# Side-chain swaps in a nanobody against a Phaseoleae S-protein homolog

The target, an S-protein homolog from Phaseoleae: MRIGKGAMSGIGRSVLLLLWFMLLSTCNALGPETTVTVTNSLEGGPLLFLHCKSKDNDLGVQDLRPNASFSWKFGVNFFATTLFHCSFQWERVIHKFVIYDAERDADFCTRCRWIVKHDGPCLILSERKTNCFDWKPNQ

The starting nanobody: QLQLVESGGGLVQAGGSMRLSCAASGFDDNTAFGWHRQAPGKQRELVAKITVSGTKYDDSVKGRFTISRDNTKNTVYLQMNSLKVEDTAVYYCAAYDLTSRGYKDYWGQGTQVTVSS

This is the structural model for those sequences.
Amino acid sequence: MRIGKGAMSGIGRSVLLLLWFMLLSTCNALGPETTVTVTNSLEGGPLLFLHCKSKDNDLGVQDLRPNASFSWKFGVNFFATTLFHCSFQWERVIHKFVIYDAERDADFCTRCRWIVKHDGPCLILSERKTNCFDWKPNQ
Amino acid sequence: QLQLVESGGGLVQAGGSMRLSCAASGFDDNTAFGWHRQAPGKQRELVAKITVSGTKYDDSVKGRFTISRDNTKNTVYLQMNSLKVEDTAVYYCAAYDLTSRGYKDYWGQGTQVTVSS
């Protein structure tokens, strides 16, 4: 009498679950995974309130103490349309800036490290290269 | 000082292969690079680009050309296989920089590639 073990069906289910997990893990990886990090580097050490949104995601208000950071990860789609815009508030100052724009940024960083200063946000590209932007009124 | 110097161009028979090199001094590892070409009487066109996100190719060269970089040698390469007469052009190495004022392009002097039938 041959007794069928569940060993092959058990191995098959485990492999299918691993393959399914692997497929799920790669579903949103049509482009490279990108990390944006925003660090409060404001002179004088005020608290920074950071609020970032994309079309589909609201990241909520983040209270950043001096030198504290907030990071998030996302996939950049094939058409390079991913965009995050943020408000930056400290004391009685509020600014808005597009912190990630795939058309501007995807060619230059996959770990996009920003420091926030009084005069504007700066993208750190390397130990020797930092690109600073001015805050814009009404934008 | 930022500098781009191309080499490796010349005459090649159709169906042949050639590798172009671009010595890219003064640029960092996050710099994006590209190869452009300009045939006589035509506008300069992008051939291939290499960025931190990967590579992109013009449809006319996809599967035949490969862009690569060696950061230890500060050199960008264009491997060109299955060359066609219509690939005849001056090939330019370009570097792209992201500034607060937008993109800034840097250009080499170009190297001639001539594909004979």
């Amino acid at each position: 009498m041959r007794i069928g073990k569940g060993a092959m069906s058990g191995i098959g289910r485990s492999v299918l679950l691993l393959l399914w997990f692997m497929l799920l893990s790669t579903c949103n990886a049509l482009g490279p995974e990108t990390t944006v990090t925003v660090t409060n580097s404001l002179e004088g050490g005020p608290l920074l309130f950071l609020h970032c949104k994309s079309k589909d995601n609201d990241l909520g208000v983040q209270d950043l103490r001096p030198n504290a950071s907030f990071s998030w990860k996302f996939g950049v789609n094939f058409f390079a349309t991913t965009l995050f815009h943020c408000s930056f508030q400290w004391e009685r100052v509020i600014h808005k800036f597009v912190i990630y724009d795939a058309e501007r940024d995807a060619d230059f960083c996959t770990r996009c490290r920003w420091i926030v200063k009084h005069d504007g946000p700066c993208l750190i590209l390397s130990e020797r290269k930092t690109n600073c932007f001015d805050w814009k009124p009404n934008q | 000082q930022l500098q781009l110097v191309e080499s490796g161009g010349g005459l090649v028979q159709a169906g042949g292969s050639m590798r172009l090199s671009c010595a890219a001094s003064g640029f960092d590892d996050n710099t994006a690079f590209g190869w452009h070409r300009q045939a006589p009487g035509k506008q300069r066109e992008l051939v291939a680009k290499i960025t931190v996100s990967g590579t992109k190719y013009d449809d006319s060269v996809k599967g035949r050309f490969t862009i690569s970089r060696d950061n230890t040698k500060n050199t960008v390469y264009l491997q060109m296989n299955s060359l066609k007469v219509e690939d005849t052009a001056v090939y330019y190495c370009a570097a792209y920089d992201l500034t607060s004022r937008g993109y800034k392009d840097y250009w080499g002097q170009g190297t001639q590639v001539t594909v004979s039938s």

The site on the target includes a short helix (Glu103, Arg104, Asp105), a loop bearing Asp107 and Phe108, and strands carrying hydrophobic Leu123, Leu125 and Phe133 alongside polar Ser126, Lys129 and Asn131. The binder's CDR1 meets the strands, CDR2 meets the loop, and CDR3 spans all three elements. Numbering is sequential along each chain, following no antibody scheme.

All structures and binding outcomes here are computed, and none has been tested by experiment.

## T99Q

Thr99, in the binder's CDR3, only grazes target Asn131 and Phe133. Introduced into this binder, T99Q is predicted to impair binding, so the starting design remains the current lead. The candidate cannot be placed reliably on the target, and threonine's faint contacts do not explain why.

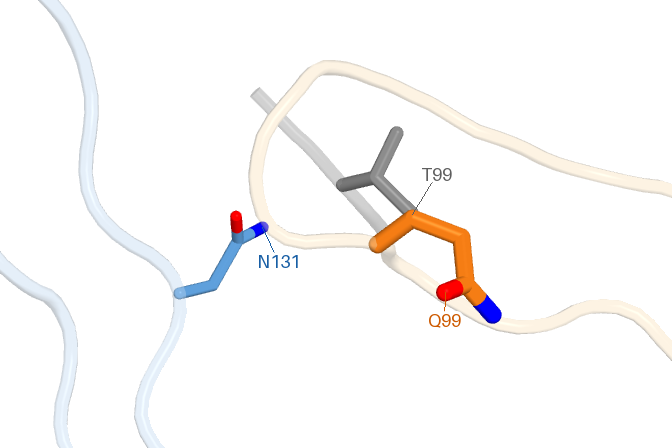
T99Q near target Asn131, with the old side chain gray, the new one orange and target residues blue. Each close-up shows one of several predicted models, with close polar atoms joined by dashes; some don't hold up in repeat predictions, and the text doesn't count them.

## N30P

In CDR1, Asn30 rests against target Leu125 and hydrogen-bonds to its backbone. The N30P candidate is a far stronger predicted binder and becomes the current lead. Pro30 lies against target Phe108 and Leu125, while the binder backbone at positions 28 and 30 bonds to target Lys129. Hydrophobic contact and a stiffer loop may outweigh some lost CDR3 contacts in this setting.

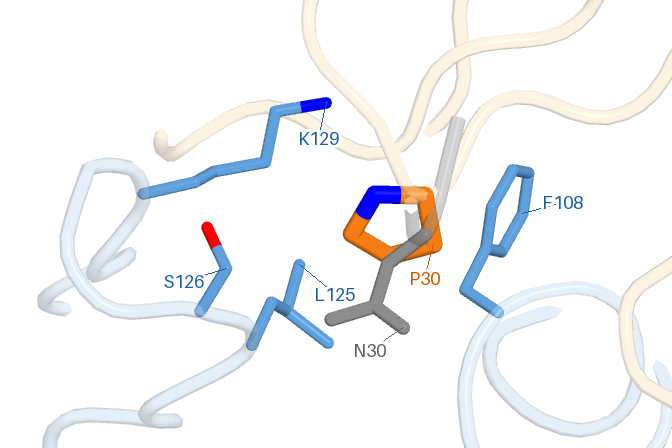
N30P with target Phe108, Leu125, Ser126 and Lys129.

## S53Y, Y96H, L98D and S100W

Binder Ser53 bonds to the backbone of target Ala106, while Tyr96, Leu98 and Ser100 between them touch target Arg104, Phe108 and Asn131. With all four swapped, the computed result is a large loss relative to the current lead, and no credible pose emerges. Putting a charged aspartate where leucine meets an aromatic ring is a plausible cause, though no swap is isolated.

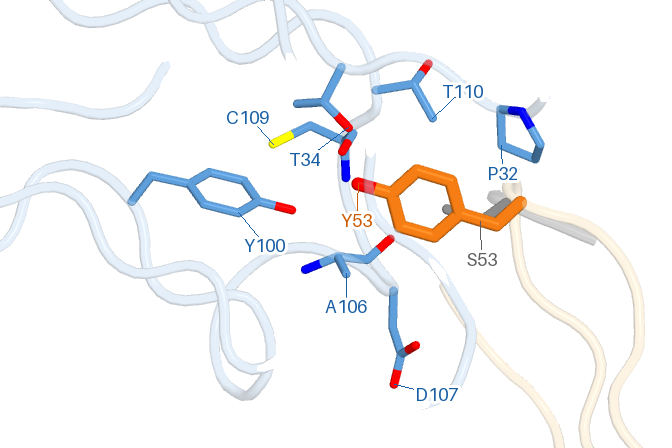
S53Y laid onto the earlier pose, near target Ala106, Asp107 and Cys109.

## Y103R

Tyr103 of CDR3 leans on target Phe108. The Y103R form is predicted to perform better than the current lead and replaces it. Arg103 forms a salt bridge with target Asp107, and binder Tyr96 now settles against Phe108. The gain probably comes from pairing charges while keeping the ring covered.

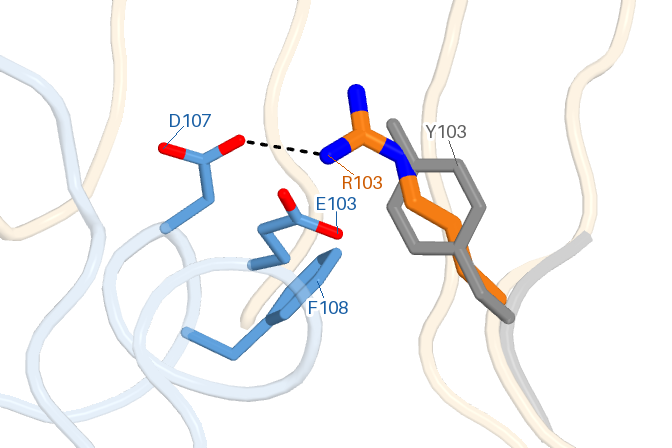
Y103R with target Glu103, Asp107 and Phe108.

## D97T

Asp97 of CDR3 forms a salt bridge with target Lys129. With D97T, predicted binding stays about level, and the swap is not adopted. Thr97 merely brushes target Phe108. The bridge and some hydrogen bonds disappear, but the backbone of binder Thr99 gains a bond to target Asn131, which may compensate.

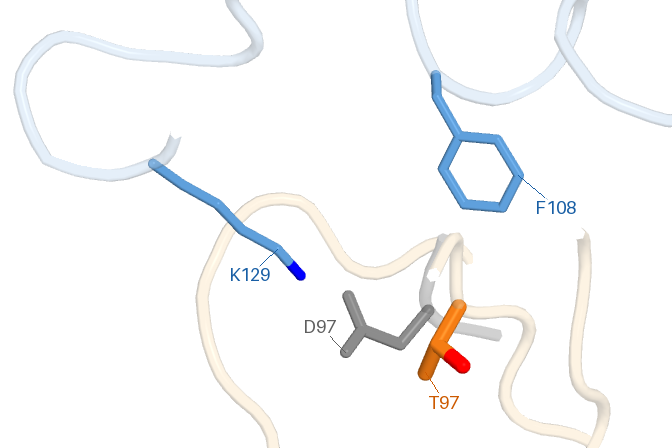
D97T with target Phe108 and Lys129.

## D28R, S53L, D97M and S100Y

Binder Asp28 and Asp97 engage target Lys129, Ser53 bonds to target Ala106, and Ser100 skims the strand around target Cys132. Introduced together, these swaps impair modelled binding and are dropped. Leu53 contacts target Asp107 and Cys109, and Tyr100 pairs backbones with target Asp134, but Arg28 and Met97 touch little. Lost bonds to Lys129, and between binder Val52 and target Asp107, may outweigh the additions.

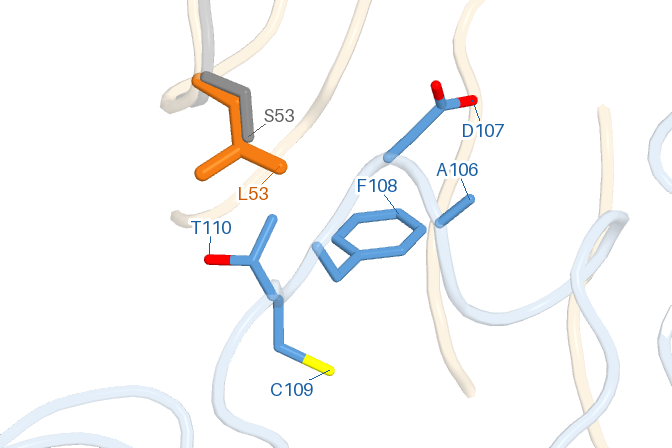
S53L with target Ala106, Asp107 and Cys109, the old binder laid onto the new pose.

## D28Y, S53L, L98Q and R103T

Binder Asp28 and Ser53 bond to target Lys129 and Ala106 respectively, Leu98 lies against target Arg104 and Phe108, and Arg103 pairs with target Asp107. This candidate is a far weaker predicted binder than the current lead, with no dependable pose. Removing a hydrophobic contact and a salt bridge together could account for this, but the blame cannot be apportioned.

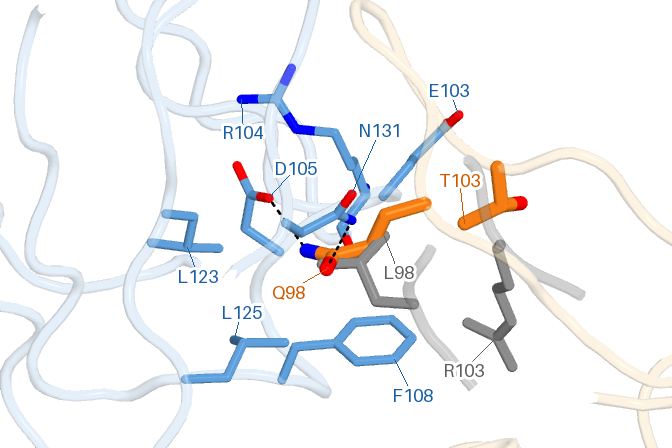
L98Q and R103T with target Glu103, Arg104, Phe108 and Asn131.

## L98I

Besides touching target Arg104 and Phe108, binder Leu98 bonds through its backbone to target Asn131. For L98I, the computed result is a loss relative to the current lead. Ile98 keeps the same partners, so the contacts offer no explanation. Branching nearer the backbone may simply fit less well.

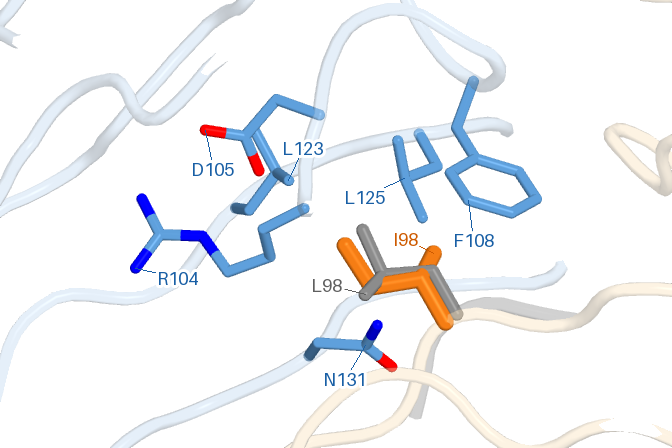
L98I with target Arg104, Phe108, Leu123 and Asn131.

## D29Q, A32R, T51K and Y96T

The backbone of binder Asp29 bonds to target Ser126. Binder Thr51 rests on target Asp107 and Tyr96 on target Phe108, with Ala32 just reaching both. The swapped form is predicted to perform far worse than the current lead and has no reliable placement. Long arginine and lysine side chains may crowd the target loop despite its favorable charge, although neither is tested alone.

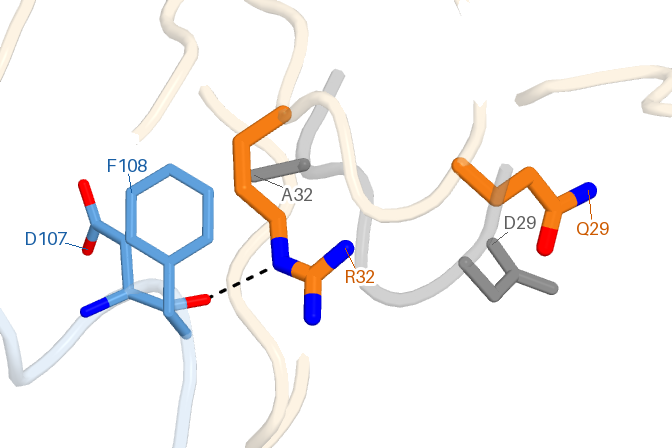
A32R and D29Q with target Asp107 and Phe108.

## P30N, S53G, D97T and L98Y

Binder Pro30 touches target Leu125 and, like Asp97, engages target Lys129. Ser53 bonds to target Ala106, and Leu98 meets target Arg104 and Phe108. With these four swaps, predicted binding goes up, and all pass into the current lead.

Tyr98 hydrogen-bonds to target Arg104 and Asp105 and nestles among Phe108, Leu123, Leu125, Asn131 and Phe133. The restored Asn30 bonds to target Ser126, while binder Asp28 and Asp29 gain salt bridges to target Lys129 and Arg128 respectively. Gly53 and Thr97 hardly reach the target. A ring with a polar tip seems well suited to this partly hydrophobic pocket, though the gain belongs to the whole set.

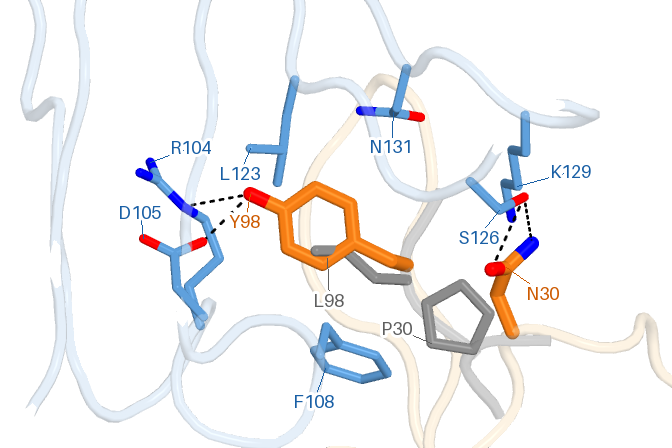
L98Y and P30N with target Arg104, Asp105, Phe108, Ser126 and Lys129.

## Y98W

Binder Tyr98 occupies the pocket between the target's helix and strands. Introducing Y98W severely impairs predicted binding, so tyrosine stays. Trp98 still bonds to target Arg104 and Asp105 and reaches Trp114, but leaves Leu125. Binder Asn30, Thr99 and Ser100 lose their hydrogen bonds to the strands, suggesting that the larger ring displaces the surrounding loops.

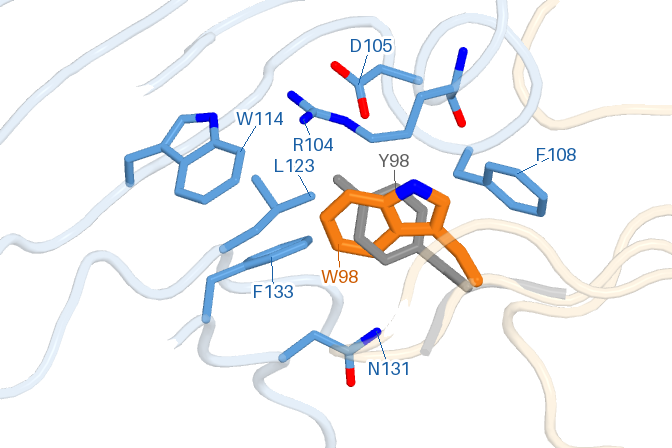
Y98W with target Arg104, Asp105, Phe108 and Trp114.

## R103I

Binder Arg103 now pairs with target Asp107, bonds to the backbone of target Glu103 and lies along Arg104 and Phe108. The R103I candidate is a weaker predicted binder than the current lead. Ile103 preserves the packing without the polar bonds, and CDR1 loses contacts too. Nonpolar bulk apparently replaces only part of what arginine supplies.

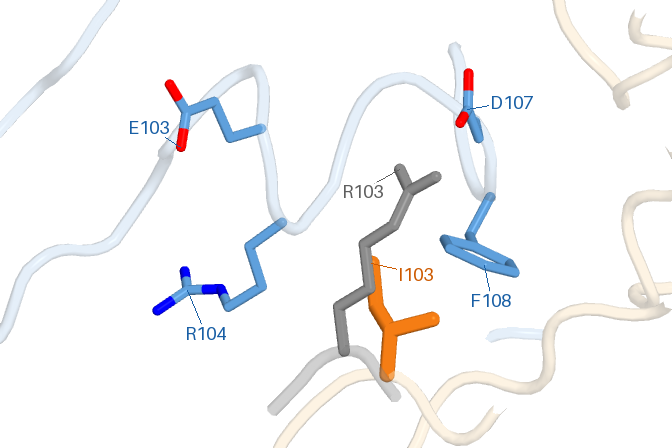
R103I with target Glu103, Arg104, Asp107 and Phe108.

## N30S, Y96L, S100G and R101F

Binder Asn30 and Ser100 bond to target Ser126 and Asn131 respectively, Tyr96 covers target Phe108, and Arg101 grazes target Phe133. The computed result of these swaps is a large loss relative to the current lead. The nanobody shifts, bringing Phe101 against target Lys96 and leaving the other new residues with only glancing contacts. Several supports for the earlier pose have probably gone at once.

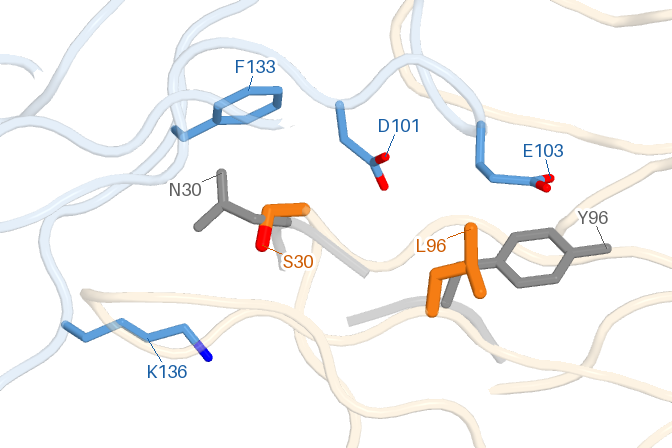
N30S and Y96L with target Asp101, Glu103, Phe133 and Lys136, the old binder laid onto the new pose.

## N30P, T51S, G53S and Y98L

Binder Asn30 contacts target Ser126 and Lys129, Thr51 rests on target Asp107, Gly53 skims target Thr110, and Tyr98 fills the pocket. This form is expected to perform worse than the current lead. Pro30 returns to target Phe108 and Leu125, and the new serines bond to target Asp107 and Ala106. However, Leu98 reaches less of the pocket and the CDR1 salt bridges vanish, which may outweigh any benefit from proline.

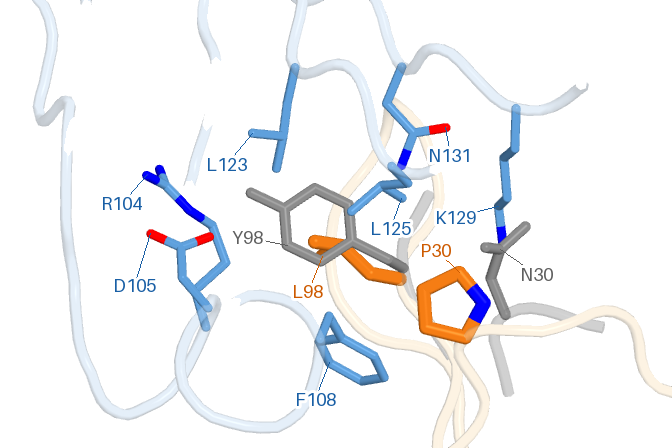
Y98L and N30P with target Arg104, Asp105, Phe108, Leu125 and Lys129.

## G102W

Gly102 of CDR3 sits just within reach of target Arg104 and Phe133. With G102W, predicted binding falls sharply, and glycine is kept. Trp102 presses on target Asp101, Glu103 and Arg104, but binder Tyr98 and Ser100 lose backbone bonds to target Lys129 and Asn131. Added bulk or reduced flexibility probably draws CDR3 off the strand.

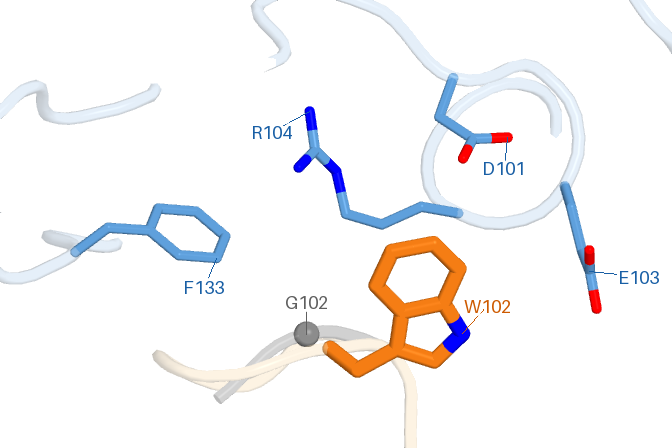
G102W with target Asp101, Glu103, Arg104 and Phe133.

## S100R

Ser100 of CDR3 bonds through its backbone to target Asn131. Introducing S100R has essentially no effect on predicted binding, so the current lead stands. Arg100 keeps that bond, adds another to the backbone of target Cys132 and forms a salt bridge with target Asp134. The cost of desolvating and ordering a long side chain may cancel these gains.

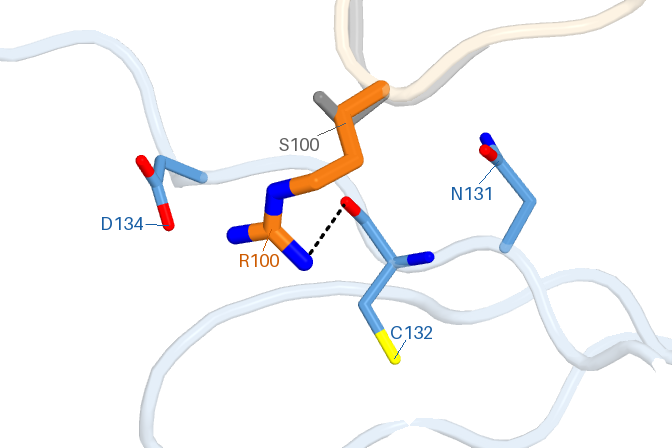
S100R with target Asn131, Cys132 and Asp134.

## The resulting design and what the target favors

The best design carries S53G, D97T, L98Y and Y103R, with position 30 back at asparagine. Its interface is modelled with confidence, and it is predicted to bind far better than the start.

Its sequence: QLQLVESGGGLVQAGGSMRLSCAASGFDDNTAFGWHRQAPGKQRELVAKITVGGTKYDDSVKGRFTISRDNTKNTVYLQMNSLKVEDTAVYYCAAYTYTSRGRKDYWGQGTQVTVSS

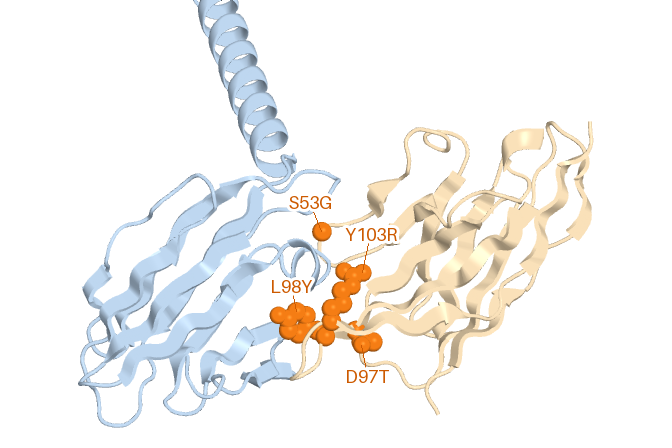
The whole final complex, with the target pale blue, the binder pale orange and side chains that differ from the start as orange spheres.

The predictions favor tyrosine at binder position 98, where it meets the hydrophobic patch around target Phe108 and bonds to the helix. They favor arginine at 103, joining binder Lys49 at target Asp107. In support, binder Val52 and Tyr96 cover Phe108, acidic residues at 28 and 29 face target Lys129 and Arg128, and the CDR3 backbone bonds along the strand at target Asn131. Positions 97 and 100 each tolerate at least one quite different side chain.

The predictions disfavor isoleucine or tryptophan at 98, glutamine at 99, tryptophan at 102 and loss of the positive charge at 103. More broadly, they count against bulky additions that gain contacts at the expense of the backbone hydrogen bonds holding CDR3 to the target.